Biochemist: How does an antibody grip a mostly helical surface where hydrophobic side chains lie among arginines and carboxylates? It has to cover the former without leaving the charges buried and unpaired.

The target is a type II toxin-antitoxin RelE/ParE family toxin from a Chloroflexota bacterium: MKPLIRFRVEARLDIQEAYDWYEERLQGIGDRFLAAVDQCIDRVAANPSGFPTVYADVRRALLQRFPYSVLYRVEGDFITVLGCFHGRRDPRTSEERR

The starting Fv is: VH: EVKLHQSGAELVNPGASVKISCKAPGYPNKLLWYEWVKQRPGHGLEWIGEIQLKSGRTNYNEKFKDKATFTADTSSNTAYMQLSSLTSDDSAVYYCAKYDYLYWGQGTTVTVSS VL: DIELTQSPSSMYASLGERVTITCKASQDIDNDLNWFQQKPGKSPKTLIYHANKLLDGVPSRFSGSGSGQDYSLIISSLEFEDMGIYYCLQDYSNPFTFGGGTKLELK

Modelled complex:
């Protein structure tokens, strides 16, 4: 049984803002970014404990071809996406993402 | 201000189905998540579920899992909710909302006649 | 499911009065709590998101406070146009849930 995937509101905002930014640069790049996010989520769902912990029980999975990472937590039968951050931002300065 | 636009009111017979559409025409690109909410007089507001436009990922309130079906058309940037096997309990105003609930659609009134 | 309990269910208040409406969650929801106003025949209108952030265009007399399980919507000085029904919503965990509403009427 695949874990259920849910997005905190902050993560949805992160992804929407990044999508909009890429589409404003060149139409179609945002769709590629979304595909990379979706592929990253699929990898996380396939192996939820397979990515490094970066703060408390929060894990980070890097996107392919884009300078973003997905922050997530495993909560029973759910994977909760906490954020989608640009670059190698220090996760401990982002404590509001729990 | 980004406004969500829903399809018009529906008057239908018991046992029928309806399909409500929701678009975000003022949004410059694609709005990626759509939320669906039911409001009956005297029963407040109930979350039905959500759909992510591109991936088709859905989350349903268990109470509505056998009643509502979400779909999306990414080429037209349109989210849909189909309500099936309608009864008088389904008579309500149905709203779509943006992923953060900052903006709501105008509502679609569904009336199930007897 | 996370239950939201709003208090009071209805109230009367005078123009210029400070009004406080509360919303208690059955568990910690980490400030994922929104406040809406709904007038008869209209869509809900968001006032406050993430517990205490005022949506642009909403008058500054509205504010939100709280954390954990206990949240409040505050109207510092009641205006005539503030009459209506107020709802809280948690968007922390599926299924998302609404409070039962607080009907605010002019005294």
């Amino acid at each position: 049984m695949k874990p259920l995937i849910r997005f905190r509101v902050e993560a949805r905002l992160d992804i929407q803002e990044a999508y909009d930014w890429y589409e404003e640069r060149l139409q179609g790049i945002g769709d590629r970014f979304l595909a990379a996010v979706d592929q990253c989520i699929d990898r996380v769902a396939a192996n939820p404990s397979g990515f490094p912990t970066v703060y408390a029980d929060v894990r980070r999975a890097l996107l392919q071809r884009f300078p973003y990472s997905v922050l997530y937590r495993v909560e029973g039968d759910f994977i909760t996406v906490l954020g989608c951050f640009h670059g190698r931002r220090d996760p401990r300065t982002s404590e509001e993402r729990r | 201000e980004v406004k969500l636009h829903q399809s018009g009111a529906e008057l239908v017979n018991p046992g029928a189905s309806v399909k409500i559409s929701c678009k975000a025409p003022g949004y410059p690109n694609k709005l990626l998540w759509y939320e669906w909410v039911k409001q009956r007089p005297g029963h407040g507001l109930e979350w039905i579920g959500e759909i992510q436009l591109k991936s088709g990922r859905t989350n349903y309130n268990e109470k509505f899992k056998d009643k509502a079906t979400f779909t999306a058309d990414t080429s037209s940037n349109t989210a849909y909710m189909q309500l099936s096997s309608l009864t008088s309990d389904d008579s309500a105003v149905y709203y779509c909302a943006k992923y953060d609930y900052l903006y709501w659609g105008q509502g679609t009134t569904v009336t199930v006649s007897s | 499911d996370i239950e939201l309990t709003q208090s009071p269910s209805s109230m009367y208040a005078s123009l210029g009065e400070r009004v406080t409406i509360t919303c208690k969650a059955s568990q910690d929801i980490d400030n994922d709590l929104n406040w809406f106003q709904q007038k008869p025949g209209k869509s809900p209108k968001t006032l406050i998101y993430h517990a205490n952030k005022l949506l642009d265009g909403v008058p500054s007399r509205f504010s939100g406070s709280g954390s954990g399980q206990d949240y409040s919507l505050i109207i510092s000085s009641l205006e005539f146009e503030d009459m209506g029904i107020y709802y809280c919503l948690q968007d922390y965990s599926n299924p998302f849930t609404f409070g039962g509403g607080t009907k605010l009427e002019l005294k």

Structural biologist: All structures and outcomes here are computed, not measured. Numbering is sequential along each chain; antibody residues are marked heavy or light, and the rest are the target's.

Biochemist: Do heavy arginine 57 to tryptophan and light phenylalanine 96 to tyrosine leave binding intact?

Structural biologist: No, they impair predicted binding. Heavy Arg57 forms salt bridges with Asp38 and Asp42 and rests against Ile41; tryptophan lies against Phe7 instead. Light Tyr96 gains a hydrogen bond to Arg12, probably too little to repay the lost charge pairs. The starting design remains our reference, the best so far, on which each step builds.

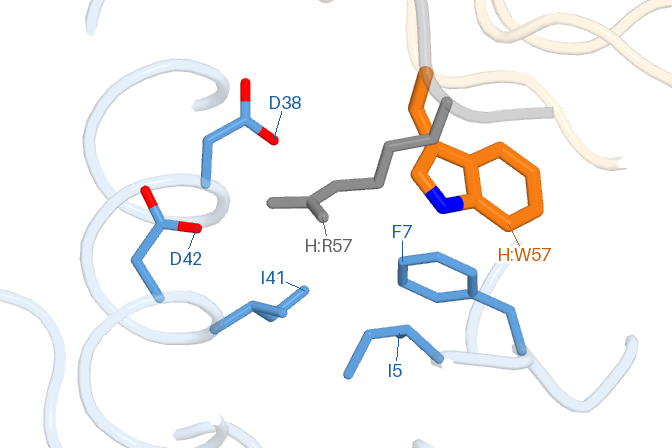
Heavy arginine 57 to tryptophan, old side chain gray and new orange, with target Phe7, Asp38, Ile41 and Asp42 in blue. The close-ups each come from a single predicted structure, whose polar contacts are dashed; the description keeps to bonds found in a majority of the models.

Biochemist: What's the likely effect of heavy tryptophan 33 to phenylalanine with heavy arginine 57 to asparagine?

Structural biologist: Likely a large loss in binding, with no reliable placement of the antibody. Heavy Trp33 covers Phe7, Arg12 and Ile15. A smaller ring would presumably cover less, while asparagine offers the aspartates no countercharge.

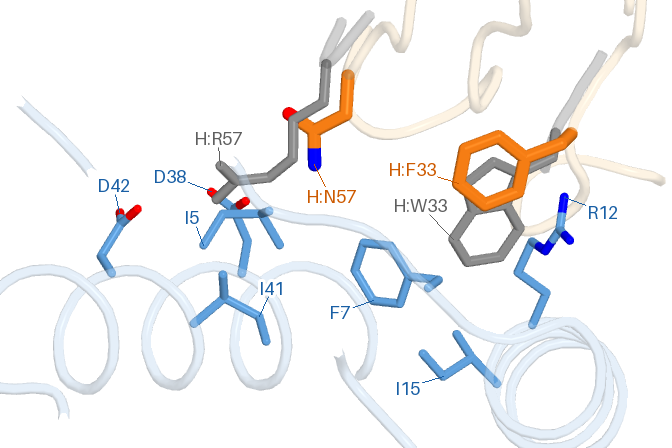
Heavy tryptophan 33 to phenylalanine and heavy arginine 57 to asparagine, overlaid on the reference pose near Phe7, Arg12 and Asp38.

Biochemist: Heavy tyrosine 27 to asparagine with light phenylalanine 96 to glutamate would impair recognition. True or false?

Structural biologist: True, predicted recognition falls sharply, and the new contacts are uncertain. Heavy Tyr27 lies against Gln16 and Asp20 and hydrogen-bonds to both; asparagine may be too short. Light Phe96 only grazes Arg12, so the glutamate's role is unclear.

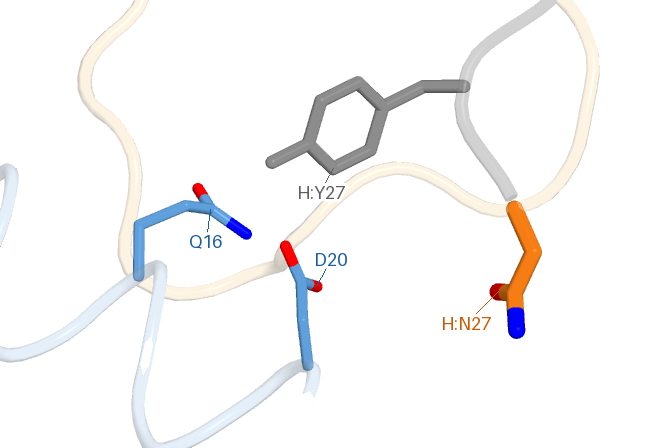
Heavy tyrosine 27 to asparagine, overlaid on the reference pose beside Gln16 and Asp20.

Biochemist: Does binding survive heavy tyrosine 99 to tryptophan and light aspartate 32 to tyrosine?

Structural biologist: Yes, and it is predicted to improve. Heavy Trp99 keeps the contacts with Arg12, Leu13 and Gln16. Light Asp32 pairs with Arg8 but sits near the like charge of Glu10; tyrosine lies against both and hydrogen-bonds to Glu10. Arg8 also loses its salt bridge to light Asp30 but gains a backbone hydrogen bond from light Tyr92. Relieved repulsion may help, though either mutation could be responsible. Both enter the reference.

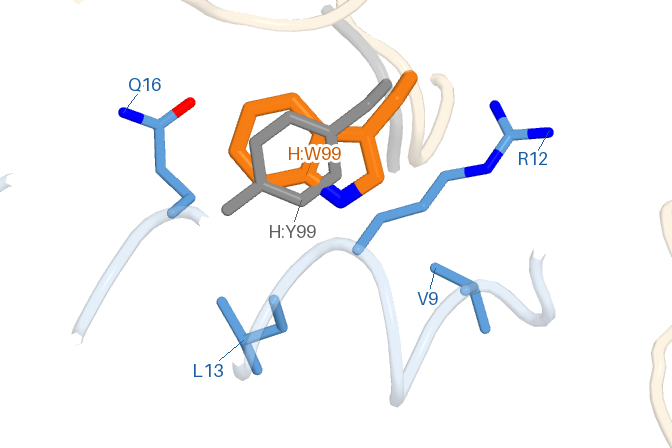
Heavy tyrosine 99 to tryptophan among Val9, Arg12, Leu13 and Gln16.

Biochemist: What should we expect from heavy serine 55 to tyrosine with light tyrosine 92 to histidine?

Structural biologist: A large predicted loss. Heavy Ser55 hardly reaches Asp38, whereas tyrosine meets Leu34, Ala35 and Asp38 and hydrogen-bonds to the Ala35 backbone. Light His92 keeps the backbone bond to Arg8 but loses the packing. These contacts don't readily explain so large a drop.

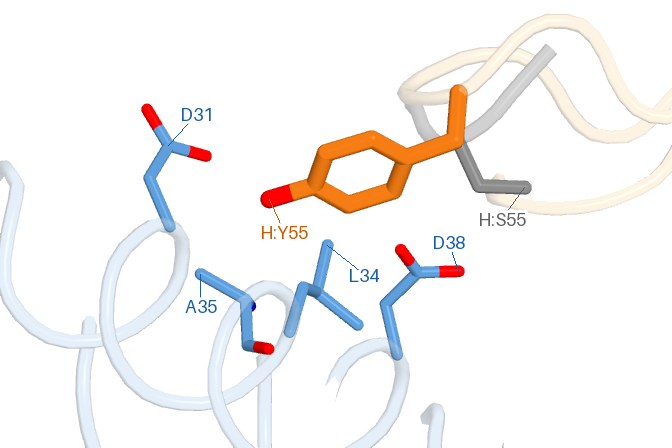
Heavy serine 55 to tyrosine beside Leu34, Ala35 and Asp38.

Biochemist: True or false: heavy tyrosine 27 to asparagine with heavy arginine 57 to histidine would impair recognition?

Structural biologist: True, severely, in the prediction. Neither replacement holds a lasting contact, so their links to Gln16, Asp20, Asp38 and Asp42 disappear. Heavy Asn29 also releases Asp20, and heavy Leu32 loses its backbone bond to Gln16, suggesting that the first heavy loop loosens.

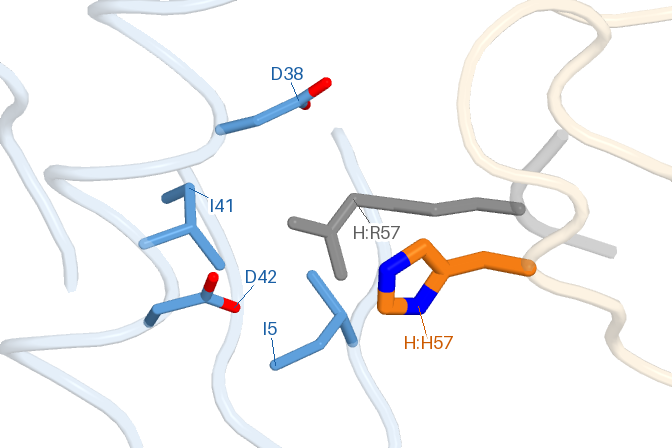
Heavy arginine 57 to histidine near Asp38, Ile41 and Asp42.

Biochemist: Do heavy lysine 54 to tyrosine and heavy arginine 57 to lysine preserve binding?

Structural biologist: No, modelled binding is far worse, without a dependable arrangement. In the reference, heavy Lys54 touches Leu34 and pairs with Asp31, a charge pair tyrosine cannot make. Heavy Lys57 stays positive but may not span two aspartates as arginine's broad guanidinium does.

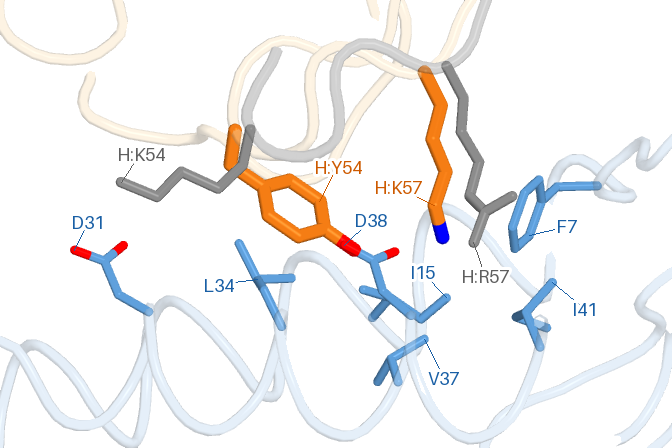
Heavy lysine 54 to tyrosine and heavy arginine 57 to lysine, overlaid on the reference pose near Asp31, Leu34 and Asp38.

Biochemist: What's the likely effect of heavy asparagine 29 to aspartate with heavy glutamate 50 to proline?

Structural biologist: Likely a steep loss, with no trustworthy structure to inspect. Heavy Asn29 hydrogen-bonds to Asp20, which an aspartate could repel. Proline removes the salt bridge from heavy Glu50 to Arg12 and might distort the backbone.

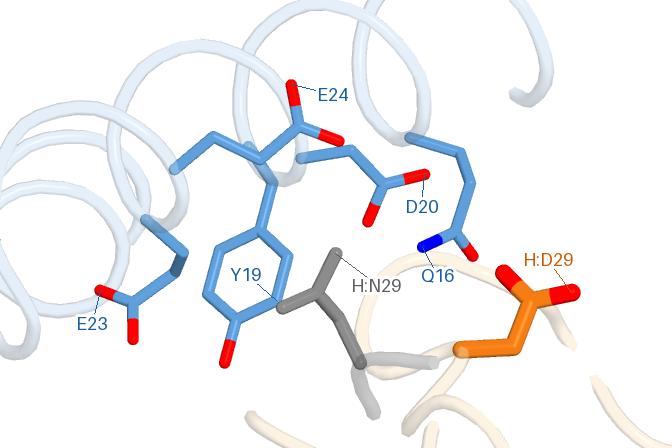
Heavy asparagine 29 to aspartate, overlaid on the reference pose near Tyr19, Asp20 and Glu23.

Biochemist: Heavy proline 28 to leucine with light tyrosine 32 to phenylalanine would impair recognition. True or false?

Structural biologist: True, predicted recognition is much poorer, and the docking is unsettled. Phenylalanine lacks the hydroxyl for bonding to Glu10. Heavy Pro28 has no stable target contact, but may shape the loop for its neighbours.

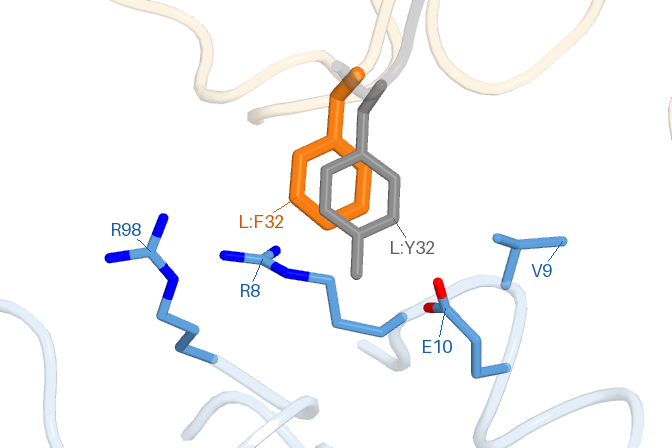
Light tyrosine 32 to phenylalanine, overlaid on the reference pose beside Arg8 and Glu10.

Biochemist: Is binding intact after heavy arginine 57 to glutamate and light histidine 50 to aspartate?

Structural biologist: No, it is predicted to suffer badly, and no convincing complex emerges. Heavy Arg57 faces Asp38 and Asp42, and light His50 brushes Glu10, so both mutations probably set acid against acid.

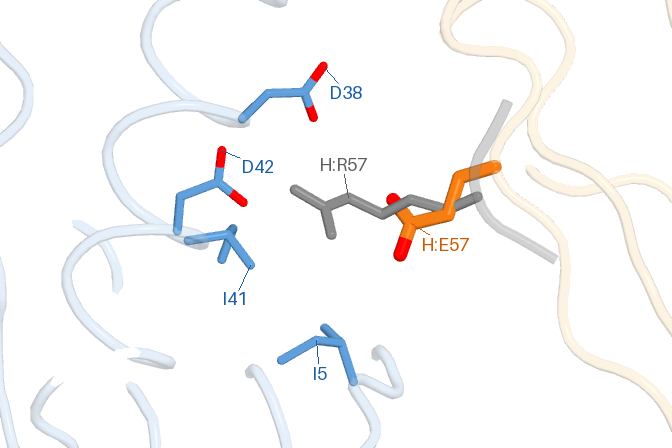
Heavy arginine 57 to glutamate, overlaid on the reference pose near Asp38 and Asp42.

Biochemist: What is likely with heavy tryptophan 99 to histidine and light tyrosine 32 to tryptophan?

Structural biologist: A large computed loss. Heavy His99 hydrogen-bonds to Arg12 but gives up Leu13 and Gln16. Light Trp32 leaves Glu10 and lies against Arg6, Phe7, Arg8 and Thr80. The antibody shifts, parting heavy Tyr27 from Gln16 and heavy Trp33 from Phe7, so the new contacts seem to come at the expense of established ones.

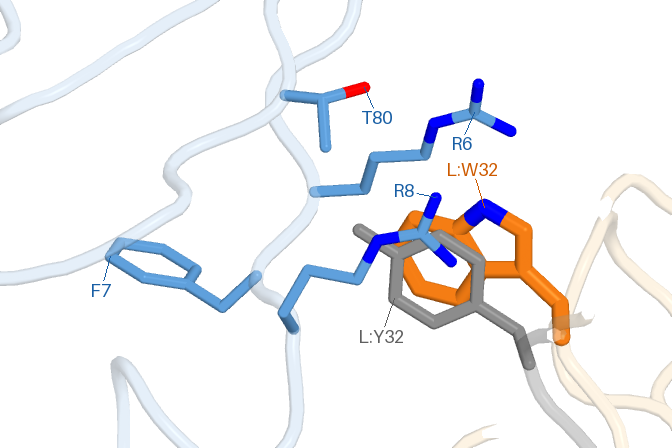
Light tyrosine 32 to tryptophan near Arg6, Phe7, Arg8 and Thr80, with the old binder overlaid on the new pose.

Biochemist: True or false: heavy leucine 31 to phenylalanine with heavy serine 55 to aspartate would impair recognition?

Structural biologist: True, the predicted decline is large, and the geometry is unresolved. The original residues only skim Gln16 and Asp38, respectively. Phenylalanine might crowd its own loop, and aspartate might repel Asp38.

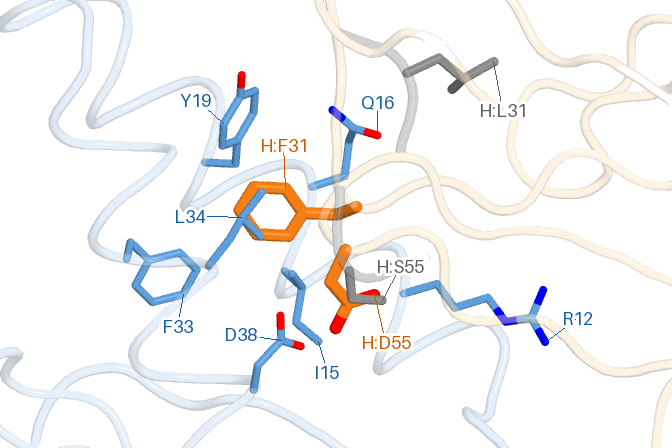
Heavy leucine 31 to phenylalanine and heavy serine 55 to aspartate, overlaid on the reference pose near Gln16, Leu34 and Asp38.

Biochemist: Does binding hold with heavy tryptophan 99 to glycine and light tyrosine 32 to phenylalanine?

Structural biologist: No, expected binding drops greatly, and the new contacts cannot be trusted. Glycine removes the ring covering Arg12, Leu13 and Gln16, probably leaving a gap, while phenylalanine again lacks the hydroxyl for Glu10.

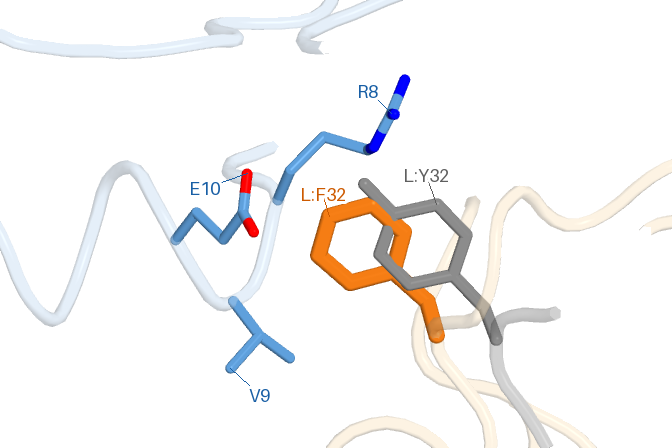
Light tyrosine 32 to phenylalanine beside Arg8, Val9 and Glu10.

Biochemist: What's the likely effect of light aspartate 30 to glycine with light tyrosine 92 to aspartate?

Structural biologist: Likely no real change. Light Asp30's salt bridge to Arg98 goes, but light Asp92 pairs with both Arg8 and Arg98 in place of ring packing on Arg8. It also adds a backbone bond to Arg6 as light Ser93 loses its bond there. Gains and losses apparently cancel, and the reference stays.

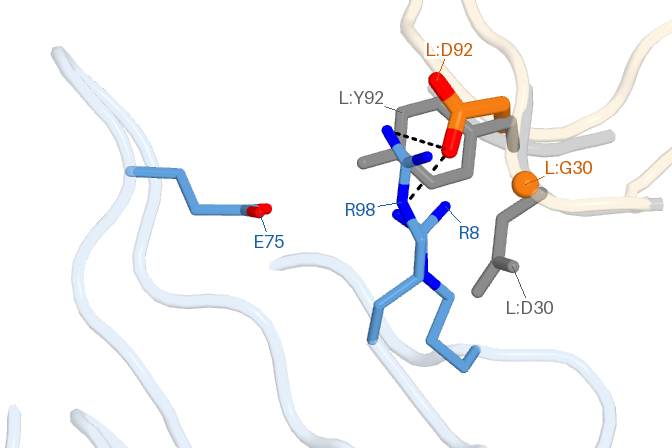
Light tyrosine 92 to aspartate and light aspartate 30 to glycine near Arg8, Glu75 and Arg98.

Biochemist: Heavy arginine 57 to tyrosine with heavy aspartate 100 to tryptophan would impair recognition. True or false?

Structural biologist: True, by a wide predicted margin. Heavy Trp100 settles against Val9 and Leu13, where aspartate scarcely reaches Val9. But heavy Tyr57 merely grazes Ile5, and the added hydrophobic contact seems unable to replace the bridges to Asp38 and Asp42.

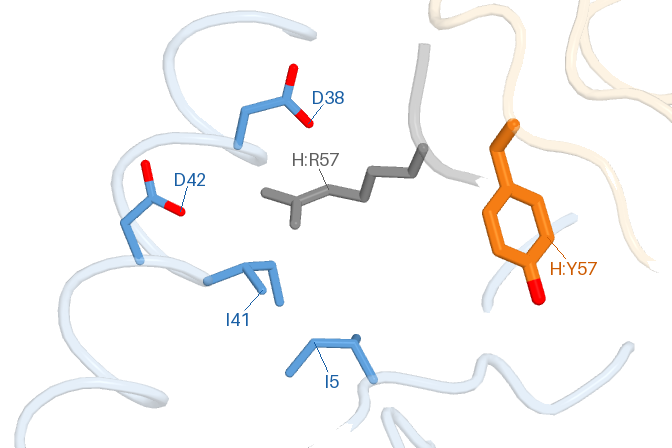
Heavy arginine 57 to tyrosine near Ile5, Asp38 and Asp42.

Biochemist: Do light aspartate 91 to tyrosine and light phenylalanine 96 to tyrosine leave binding intact?

Structural biologist: Yes, and predicted binding improves. Light Tyr91 rests on Val9, which aspartate hardly touches, and a ring plausibly suits that nonpolar side chain better. Light position 96 only brushes Arg12 with either ring. The contacts point toward light Tyr91, but no step isolates it. Both mutations join the reference.

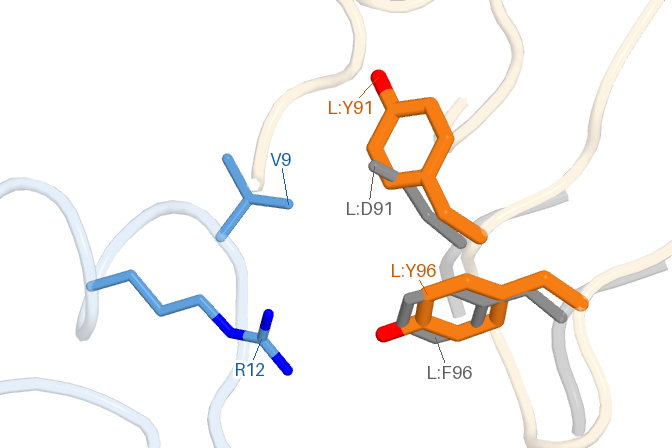
Light aspartate 91 to tyrosine and light phenylalanine 96 to tyrosine beside Val9 and Arg12.

Biochemist: Which design is best overall?

Structural biologist: This reference, carrying heavy Trp99 with light Tyr32, Tyr91 and Tyr96. Its interface is confidently modelled, and its predicted binding is far better than the start's.

Its sequence is: VH: EVKLHQSGAELVNPGASVKISCKAPGYPNKLLWYEWVKQRPGHGLEWIGEIQLKSGRTNYNEKFKDKATFTADTSSNTAYMQLSSLTSDDSAVYYCAKWDYLYWGQGTTVTVSS VL: DIELTQSPSSMYASLGERVTITCKASQDIDNYLNWFQQKPGKSPKTLIYHANKLLDGVPSRFSGSGSGQDYSLIISSLEFEDMGIYYCLQYYSNPYTFGGGTKLELK

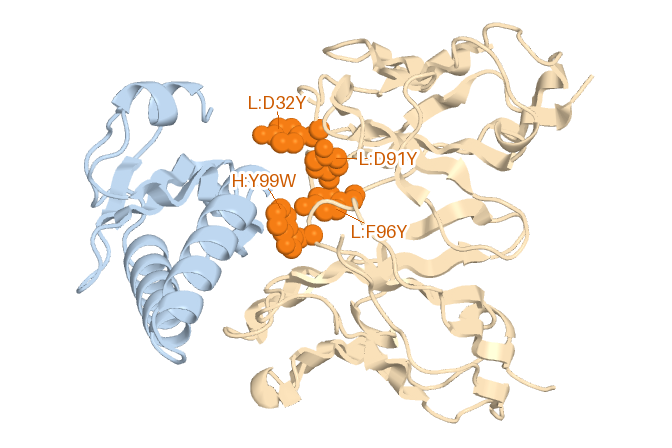
The final complex, target pale blue and binder pale orange, with side chains that differ from the start as orange spheres.

Biochemist: So what does this target want from a binder?

Structural biologist: The predictions favor aromatic cover with matched charges, though paired mutations leave individual credit uncertain. On the heavy chain, that means tryptophans at 33 and 99 around target Arg12, glutamates at 35 and 50 to balance its charge, and leucine at 32 against Ile15, Tyr19 and Leu34. Heavy Tyr27 and heavy Asn29 supply hydrogen bonds to Asp20, and heavy Arg57 bridges Asp38 and Asp42; every step replacing that arginine fares worse.

On the light chain, they favor tyrosine at 32 for target Arg8 and Glu10, and tyrosine at 91 for Val9, accompanied by light Tyr96. Light position 92 can meet Arg8 with tyrosine or, alongside light Gly30, aspartate. They disfavor placing acids near the target's carboxylates, shrinking the central rings, and trading the heavy chain's salt bridges for bulk.